Design review of a minibinder against an Actinomycetota cupin

The target was a cupin from Actinomycetota, possibly a single domain of the protein: METRLIDIGREKFASEIWGRAPLLTRRAGTFADLFSVEAVDELISRRGLRTPFLRVAKDGTTLPDSSFTSPGGVGATISDQLDDTMLWRNLADGATLVLQALHRTWEPISQFGTALSDELGHPVQVNAYITPPRNQGFSHHYDVHDVFVVQIEGTKRWVIHEPVHPAPLRNQPWTDHRPAVARAATEPACIDTVLEPGDCLYLPRGWIHAAEARGEISIHLTVGIHTWTRHALAEHLTRAALAALGDDPGMRGALPMGIDDPNDEVTAVREHLIAAIANADVTSLFHRARREQARPAPLGPLAQFAAVHDLGPDTTVKLRSALYARLEGSHLVTRVGRVTVADDELPSVTRLLDGGSHPTKTLGTDLVERLLRAGILVPAEQ

The starting binder was a 64-residue minibinder: MSSDESELLANQILNLFIFYVFDYIGTPEEIEEVFELIDKNKDDLSPENREKLEKMKKEYKEKI

The two are predicted to dock like this:
Amino acid sequence: METRLIDIGREKFASEIWGRAPLLTRRAGTFADLFSVEAVDELISRRGLRTPFLRVAKDGTTLPDSSFTSPGGVGATISDQLDDTMLWRNLADGATLVLQALHRTWEPISQFGTALSDELGHPVQVNAYITPPRNQGFSHHYDVHDVFVVQIEGTKRWVIHEPVHPAPLRNQPWTDHRPAVARAATEPACIDTVLEPGDCLYLPRGWIHAAEARGEISIHLTVGIHTWTRHALAEHLTRAALAALGDDPGMRGALPMGIDDPNDEVTAVREHLIAAIANADVTSLFHRARREQARPAPLGPLAQFAAVHDLGPDTTVKLRSALYARLEGSHLVTRVGRVTVADDELPSVTRLLDGGSHPTKTLGTDLVERLLRAGILVPAEQ
Amino acid sequence: MSSDESELLANQILNLFIFYVFDYIGTPEEIEEVFELIDKNKDDLSPENREKLEKMKKEYKEKI
Repeated sequence: METRLIDIGREKFASEIWGRAPLLTRRAGTFADLFSVEAVDELISRRGLRTPFLRVAKDGTTLPDSSFTSPGGVGATISDQLDDTMLWRNLADGATLVLQALHRTWEPISQFGTALSDELGHPVQVNAYITPPRNQGFSHHYDVHDVFVVQIEGTKRWVIHEPVHPAPLRNQPWTDHRPAVARAATEPACIDTVLEPGDCLYLPRGWIHAAEARGEISIHLTVGIHTWTRHALAEHLTRAALAALGDDPGMRGALPMGIDDPNDEVTAVREHLIAAIANADVTSLFHRARREQARPAPLGPLAQFAAVHDLGPDTTVKLRSALYARLEGSHLVTRVGRVTVADDELPSVTRLLDGGSHPTKTLGTDLVERLLRAGILVPAEQ
Repeated sequence: MSSDESELLANQILNLFIFYVFDYIGTPEEIEEVFELIDKNKDDLSPENREKLEKMKKEYKEKI
């Protein structure tokens, strides 16, 4: 983050900007290793991509899939492969191309998204917008996720206004506040700028924005951050408490026959619910929910097979990314499973959790083999 | 609502759907929230986008 997306240091970003204010970073870095014109052409022409991971929009409408897909030529089972000739015509006619979920389809973005998600502690989604010259811009709106806008190619104008509904939840889209958004858009912008390649714009959710194409093709990434909220913690806490009430025969009991005024019943239920909330283990609920939401880095099954069968003292290994691995007592708990760790193995597991690549001889062959078989360690690339 | 505003809404809902539902990352409650968002906003979506999202929702529900 600090060396690629922002120029104000991590601690200042966390305390002053995160969820609070936009941040424009000029020339935050070069992103040619991450994405490019060549990457767009590779994805469209050479990777066998299909819907829904590309959309085409023109004149404010999504074009039908038939306007940019054709049969894959391997029989009737592939009917929606991207057609680069049709996509060229759509782009030439002024349509915007949207590559969805690049964190799944483009390895440099997958690695970047995983590392960023680990650093932020919140999950990320990466899309790309390819906008032809002189495309009509988008109306003013806000998103329900935070975003880093990363300019890759060409330029695009961005206009930013303060929220009319700060920190919106996912079910509070801008259309709930459409008239207030429209009124705010008539006021002076707090940011009105042209993004150039290498520029990065952070927008917290709820910040009103519009973007406008200029006289050249524009490519930008949207690094969407689907933040955990205090409201989400409250939902998890309440659900755990409600489940605990279900174990109480008194709470399973029927309300009285003929009940019309539930006030005494509500008082008793409230007291039980408050007690159940006080007893819930919120920390464990949070870690479990985070682990379930994690998308582990892809496993290379053949590389894994070779690592186990050719395991020797000099074989280097590392923790598989995005497992949300932690020690909980004598257990290494991860997204993909849990493993009991002996007391004499704890120093080795701690070193693995601290990161980096390690020779097997420094960790112990039996431990390394068990963790490779569990898909928790992967061979380090040479 | 204008056609470009309707497209922006559809894009936001589709992004949430892909992230929480299609990738099976969301909790059951987060997934239902996305479905309710589709229902809440159905009159503001274009016919094409509404049909697409409703089909995706139906296919997910039948799968489970």

All structures and binding effects described here were predicted by computation, and none was measured.

Step 1 made the mutations M1I/N11P/L16R/I18Y in the starting design, the first parent. With these in place, the binder was predicted to underperform the parent by a wide margin. In the parent, Met1 lay against target Thr175 and Arg178. Along the binder's first helix, Asn11 hydrogen-bonded to target Arg55, Leu16 rested on target Val144 and Arg170, and Ile18 met target Gln100. The variant could not be placed reliably on the target, so its contacts were unknown. Proline may have disrupted the helix, and arginine at position 16 may have been repelled by target Arg170, but no mutation was tested alone. The parent was kept.

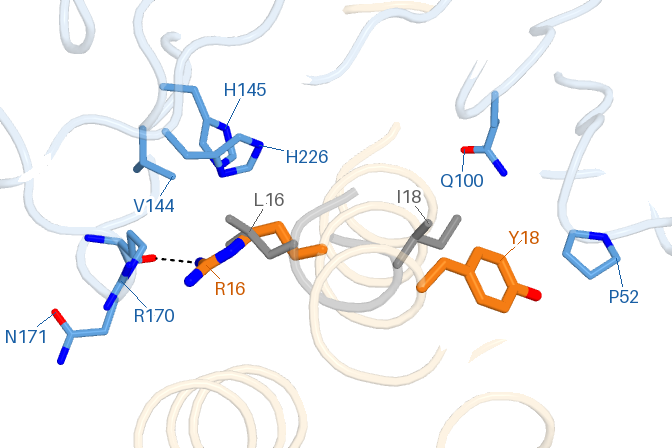
L16R and I18Y near target Gln100, Val144 and Arg170, with old side chains in gray, new ones in orange and target residues in blue. Throughout, dashed lines are the polar contacts of just the one model drawn; a bond that most other predictions lack is treated as absent in the text.

Step 2 introduced Q12V, and what followed was steady predicted binding. Gln12, in the binder's first helix, had hydrogen-bonded to target Asp143 and the backbone of Tyr142. Valine, which has no polar side-chain atoms, only grazed those residues and target Val144 and Trp174. New contacts elsewhere, including binder Phe19 with target Val124 and binder Met56 with target Pro52, may have offset the loss, or the hydrogen bonds may have been worth little. The mutation was not retained.

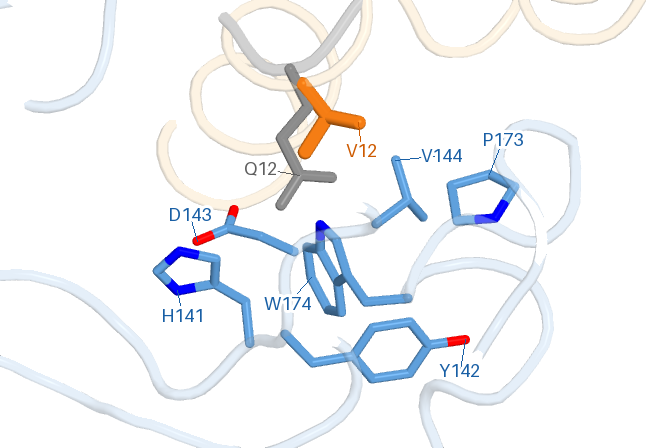
Q12V beside target Tyr142, Asp143, Val144 and Trp174.

Step 3 set the E5Q/L14D variant against the parent, and the two were predicted to bind about equally. Both positions were in the first helix. Glutamine at position 5 stayed against target Trp174 but gave up the glutamate's packing and salt bridge with target Arg178. At position 14, aspartate replaced leucine's packing against target Arg55 with a salt bridge. The two changes could have cancelled, or each could have been neutral. Neither was carried forward.

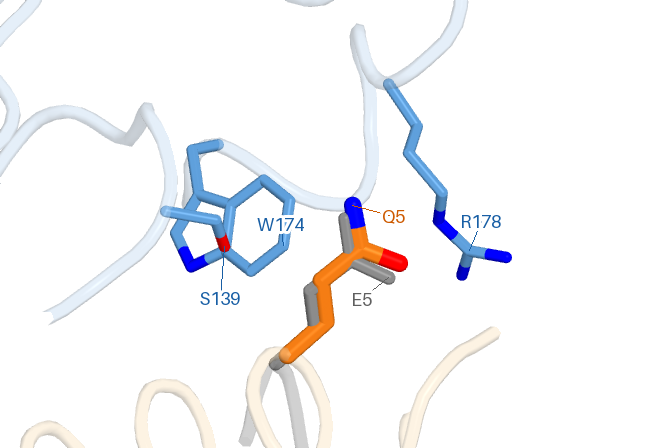
E5Q with target Ser139, Trp174 and Arg178.

With K40W in place in step 4, the binder fell far below the parent in predicted binding. Lys40, in the binder's second helix, had formed a salt bridge with target Asp176 and a hydrogen bond to the backbone of target Asn171. No trustworthy model of the bound variant emerged. Tryptophan removed the charge and added a large, rigid ring, and either change could have suited this polar patch poorly. The lysine stayed.

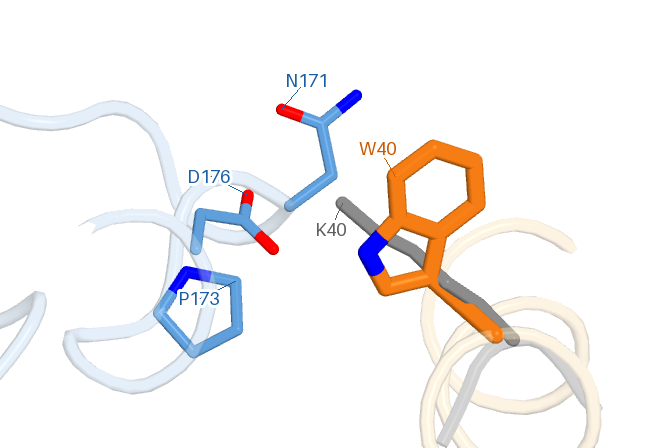
K40W, with the variant laid onto the parent's pose, near target Asn171, Pro173 and Asp176.

When step 5 introduced Y20K, the model gave looser binding. Tyr20, in the binder's first helix, had lain against target Arg170 and His226 and hydrogen-bonded to the arginine. Lysine lost these interactions and brought a positive charge close to that same arginine. Binder Leu16 also came away from target Val144, and binder Leu37 from target Asn171. Repulsion and the missing ring were both plausible causes, and the mutation was dropped.

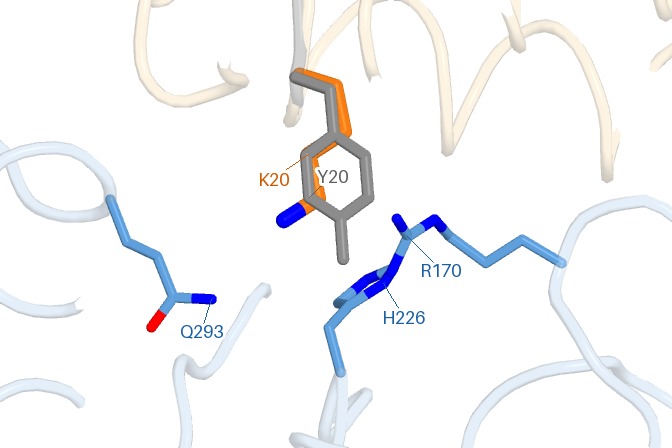
Y20K among target Arg170, His226 and Gln293.

Step 6 compared F19N/E33Y with the parent, and the variant was predicted to bind more weakly. The ring of Phe19, in the binder's first helix, had contacted target Pro123, Gln125 and His226, whereas asparagine reached only His226. In the second helix, tyrosine at position 33 stayed against target Asn171 but exchanged the glutamate's salt bridge to target Arg170 for hydrogen bonds to target His231 and Glu235. Either the reduced packing or the lost charge pair could have been responsible. Neither mutation was kept.

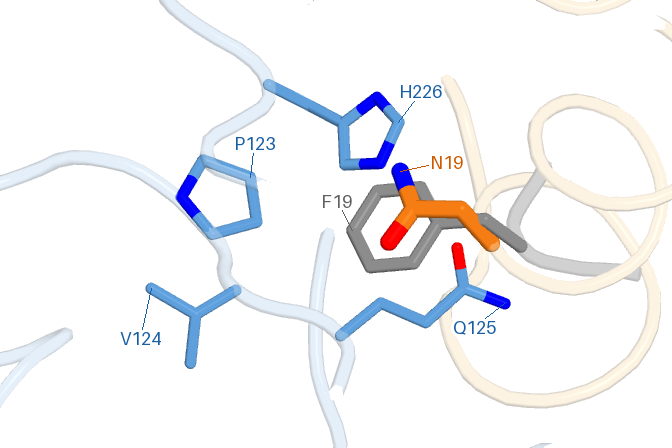
F19N facing target Pro123, Val124, Gln125 and His226.

With F22I in place in step 7, the binder was predicted to outperform the parent. Phe22, near the end of the binder's first helix, had leaned on target Phe53, while isoleucine only brushed target Pro52, Arg104 and Arg295. Binder Asp23 gained a hydrogen bond to target His103, but that bond had also appeared in steps 3 and 6 without a net benefit. The contacts did not clearly explain the gain, although a smaller side chain may have let the helix settle more comfortably. This variant became the parent.

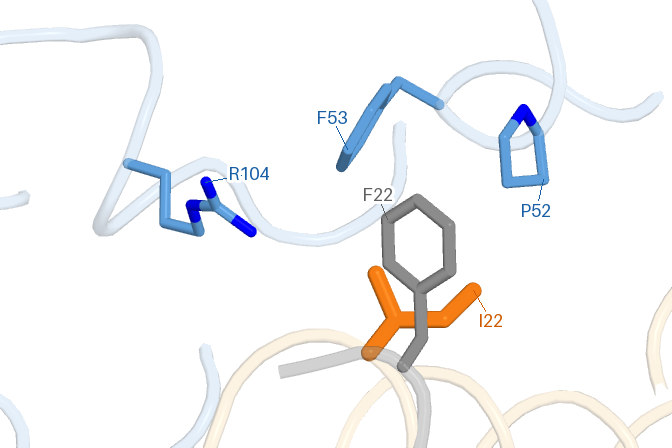
F22I next to target Pro52, Phe53 and Arg104.

Introducing F19S in step 8 led to looser predicted binding. Serine hydrogen-bonded to target Gln125 and His226, but the phenylalanine's packing against them and Pro123 was gone, as was the backbone hydrogen bond from binder Asn15 to target Gln125. Together with step 6, this suggested that the site favored a large nonpolar surface over a small polar group, even one that found hydrogen-bond partners. Phe19 remained in the binder.

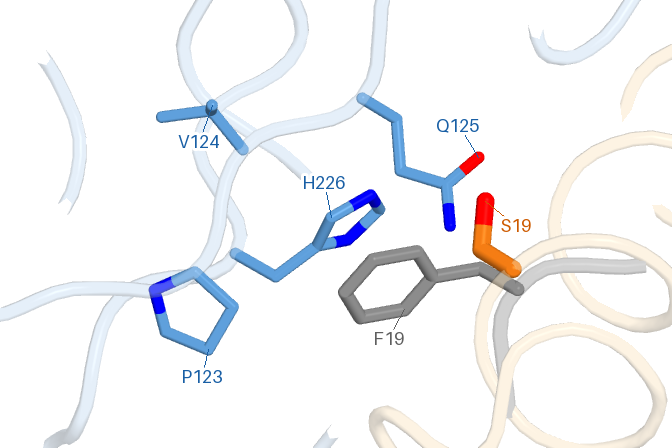
F19S with target Pro123, Val124, Gln125 and His226.

Step 9 put E7Q/L8I/N11D/I18H against the parent, and the variant was predicted to bind more tightly. All four mutations lay in the first helix. Glutamine at position 7 kept the glutamate's hydrogen bonds to target Thr62, added one to the backbone of target Thr61 and reached target Ala57. Isoleucine at position 8 met the same target residues as leucine had (Phe138, Ser139, His141 and Trp174), and histidine at position 18 preserved the contact with target Pro52 and Gln100.

At position 11, aspartate turned a hydrogen bond with target Arg55 into a salt bridge and also engaged target Tyr129, while binder Asn15 gained hydrogen bonds to both. This polar network was a plausible source of the gain, since a carboxylate complements both arginine and a tyrosine hydroxyl, but no variant isolated it. All four mutations passed into the new parent.

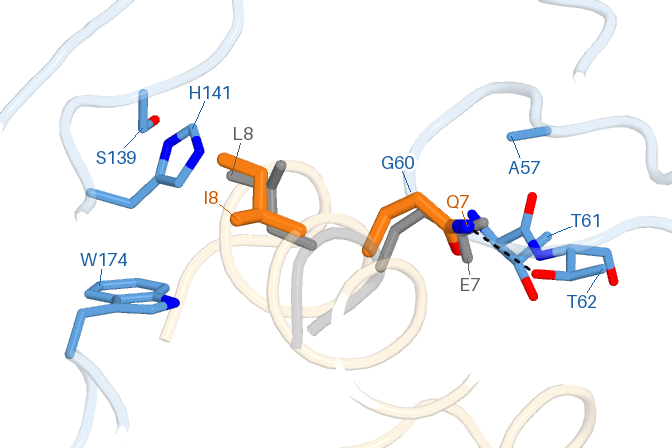
E7Q and L8I near target Ala57, Thr61, Thr62, Ser139, His141 and Trp174.

With D4H/Y20W/D23E/E30H in place in step 10, the binder underperformed the parent in the prediction. Histidine at position 4, early in the first helix, traded the aspartate's hydrogen bonds with target Ser139 for ones with target Gln136 and Gly137. Tryptophan at position 20 still lay on target Arg170 but lost the hydrogen bond to it and the contact with target His226. Glutamate at position 23 kept the aspartate's charge yet lost its salt bridges to target Arg104 and Arg295. Histidine at position 30, in the second helix, offered target Arg170 a hydrogen bond in place of a salt bridge. Poorer pairing with the target's arginines may have caused the decline, though the individual effects could not be separated. The set was discarded.

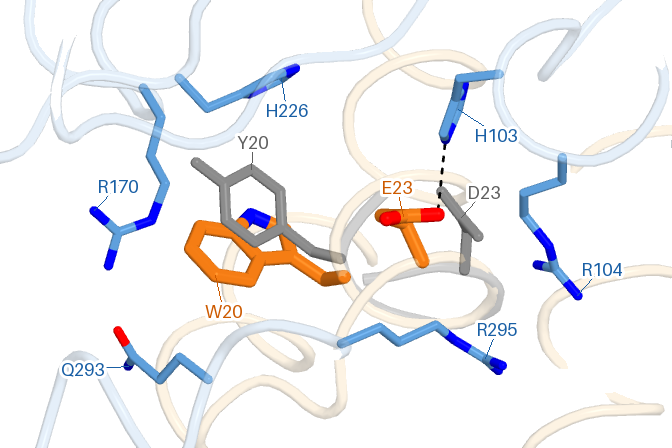
D23E and Y20W among target His103, Arg104, Arg170, His226 and Arg295.

When step 11 introduced I25M/K52Y, the result was tighter predicted binding. Ile25, in the loop after the binder's first helix, had scarcely reached target Glu292 and Gln293. The longer, more flexible methionine lay along target Gln293, Ala294 and Arg295. In the third helix, tyrosine at position 52 stayed on target Thr62 and gave up the lysine's salt bridge to target Asp65, while binder Glu48 and Asn49 gained contacts with target Thr61 and Gly60, respectively. Binder Asp23 lost its salt bridge to target Arg295. The added contacts apparently outweighed the lost charge pairs, though neither mutation could be credited alone. Both were carried into the new parent.

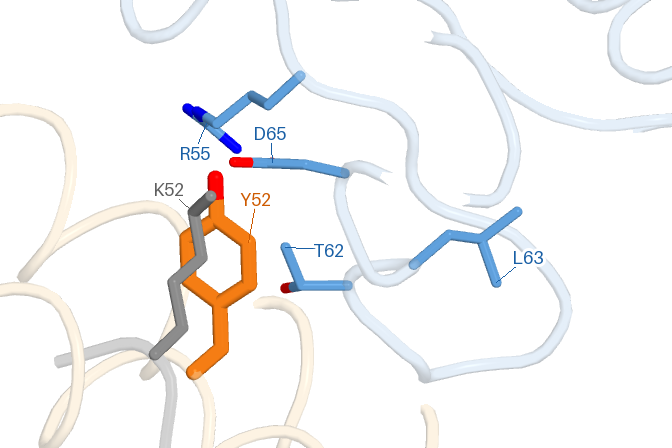
K52Y beside target Arg55, Thr62, Leu63 and Asp65.

Step 12 compared D4E/E30D with the parent, and their computed binding was about the same. Glutamate at position 4 preserved the hydrogen bonds to target Ser139 and extended to target Gly137 and the backbone of Phe138. Aspartate at position 30, though shorter, retained the packing and salt bridge with target Arg170. Both mutations conserved charge and the existing partners, which probably explained the unchanged result. The parent was kept.

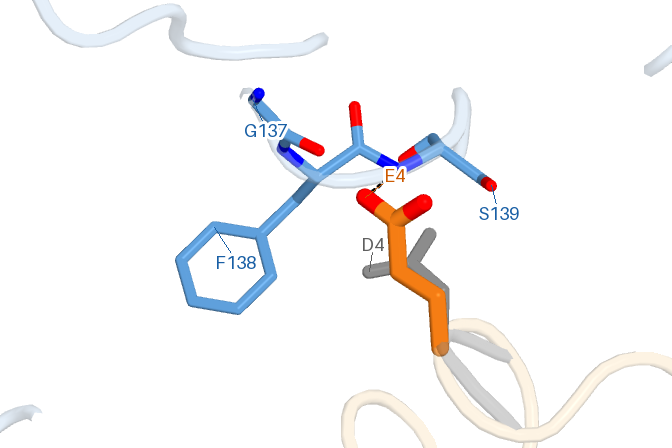
D4E alongside target Gly137, Phe138 and Ser139.

With only E30D in place in step 13, the binder was predicted to roughly match the parent. The salt bridge to target Arg170 again survived. Binder Glu33 gained a hydrogen bond to target Asn171, and binder Tyr20 lost contact with target His226. Either acidic side chain seemed adequate at position 30, and the mutation was not adopted.

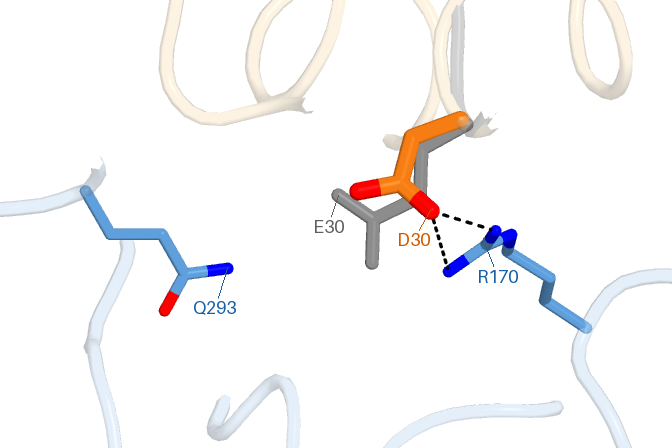
E30D with target Arg170 and Gln293.

Introducing D4E alone in step 14 left predicted binding steady. Glutamate again held target Ser139 and added contacts with target Gly137 and Phe138, while binder Met1 came away from target Thr175. The extra reach brought no evident benefit, and the two single mutations indicated that step 12 had not concealed opposing effects. The parent again stood.

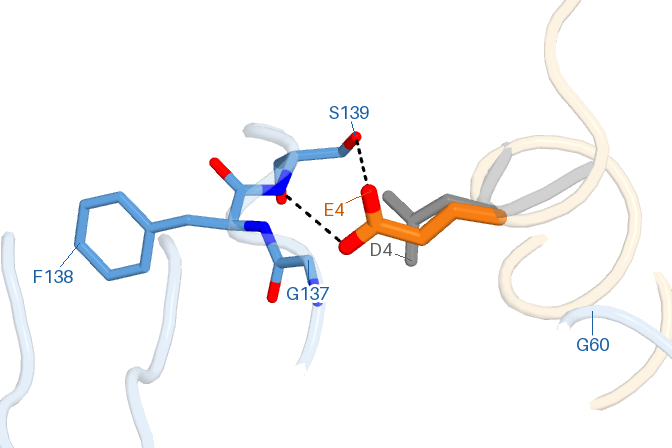
D4E near target Gly60, Gly137, Phe138 and Ser139.

The best design was the one made in step 11, which carried E7Q/L8I/N11D/I18H/F22I/I25M/K52Y and was predicted, with a confidently modelled interface, to bind far better than the start.

Its sequence was: MSSDESQILADQILNLFHFYVIDYMGTPEEIEEVFELIDKNKDDLSPENREYLEKMKKEYKEKI

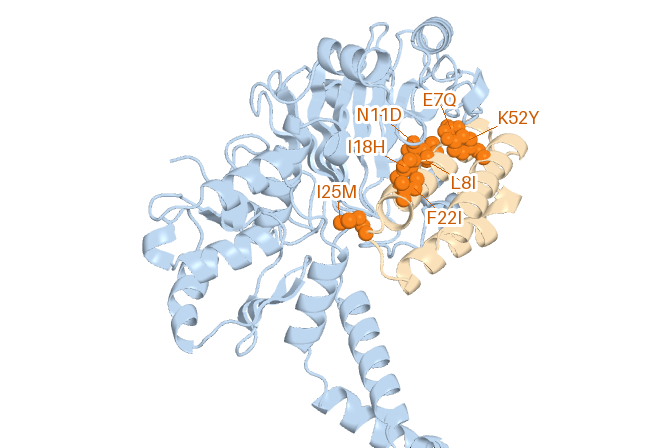
The whole final complex, with the target in pale blue, the binder in pale orange and the side chains that differ from the start as orange spheres.

Overall, the predictions favored a binder whose first helix carried most of the interface. Single mutations supported aromatic side chains at positions 19 and 20, with phenylalanine against target Pro123, Gln125 and His226 and tyrosine against target Arg170, but preferred isoleucine to phenylalanine at position 22. The best design met the target's arginines with acids: binder Asp11 paired with Arg55, Asp23 with Arg104, and Glu30 and Glu33 with Arg170. Either acid served at positions 4 and 30. Binder Gln7, Ile8, Asp11 and His18 were favored as a group, as were Met25 and Tyr52, so their individual contributions remained open.

The predictions argued against small polar residues at position 19, lysine at position 20 beside target Arg170, and tryptophan at position 40, even though binder Lys40 was no longer among the final contacts. Proline within the first helix, arginine at position 16 and the loss of salt bridges at positions 23, 30 and 33 were also suspect, though tested only in combinations. Added hydrogen bonds alone were a poor guide to predicted affinity, and the favored designs kept both the aromatic packing at positions 19 and 20 and the acids around target Arg170.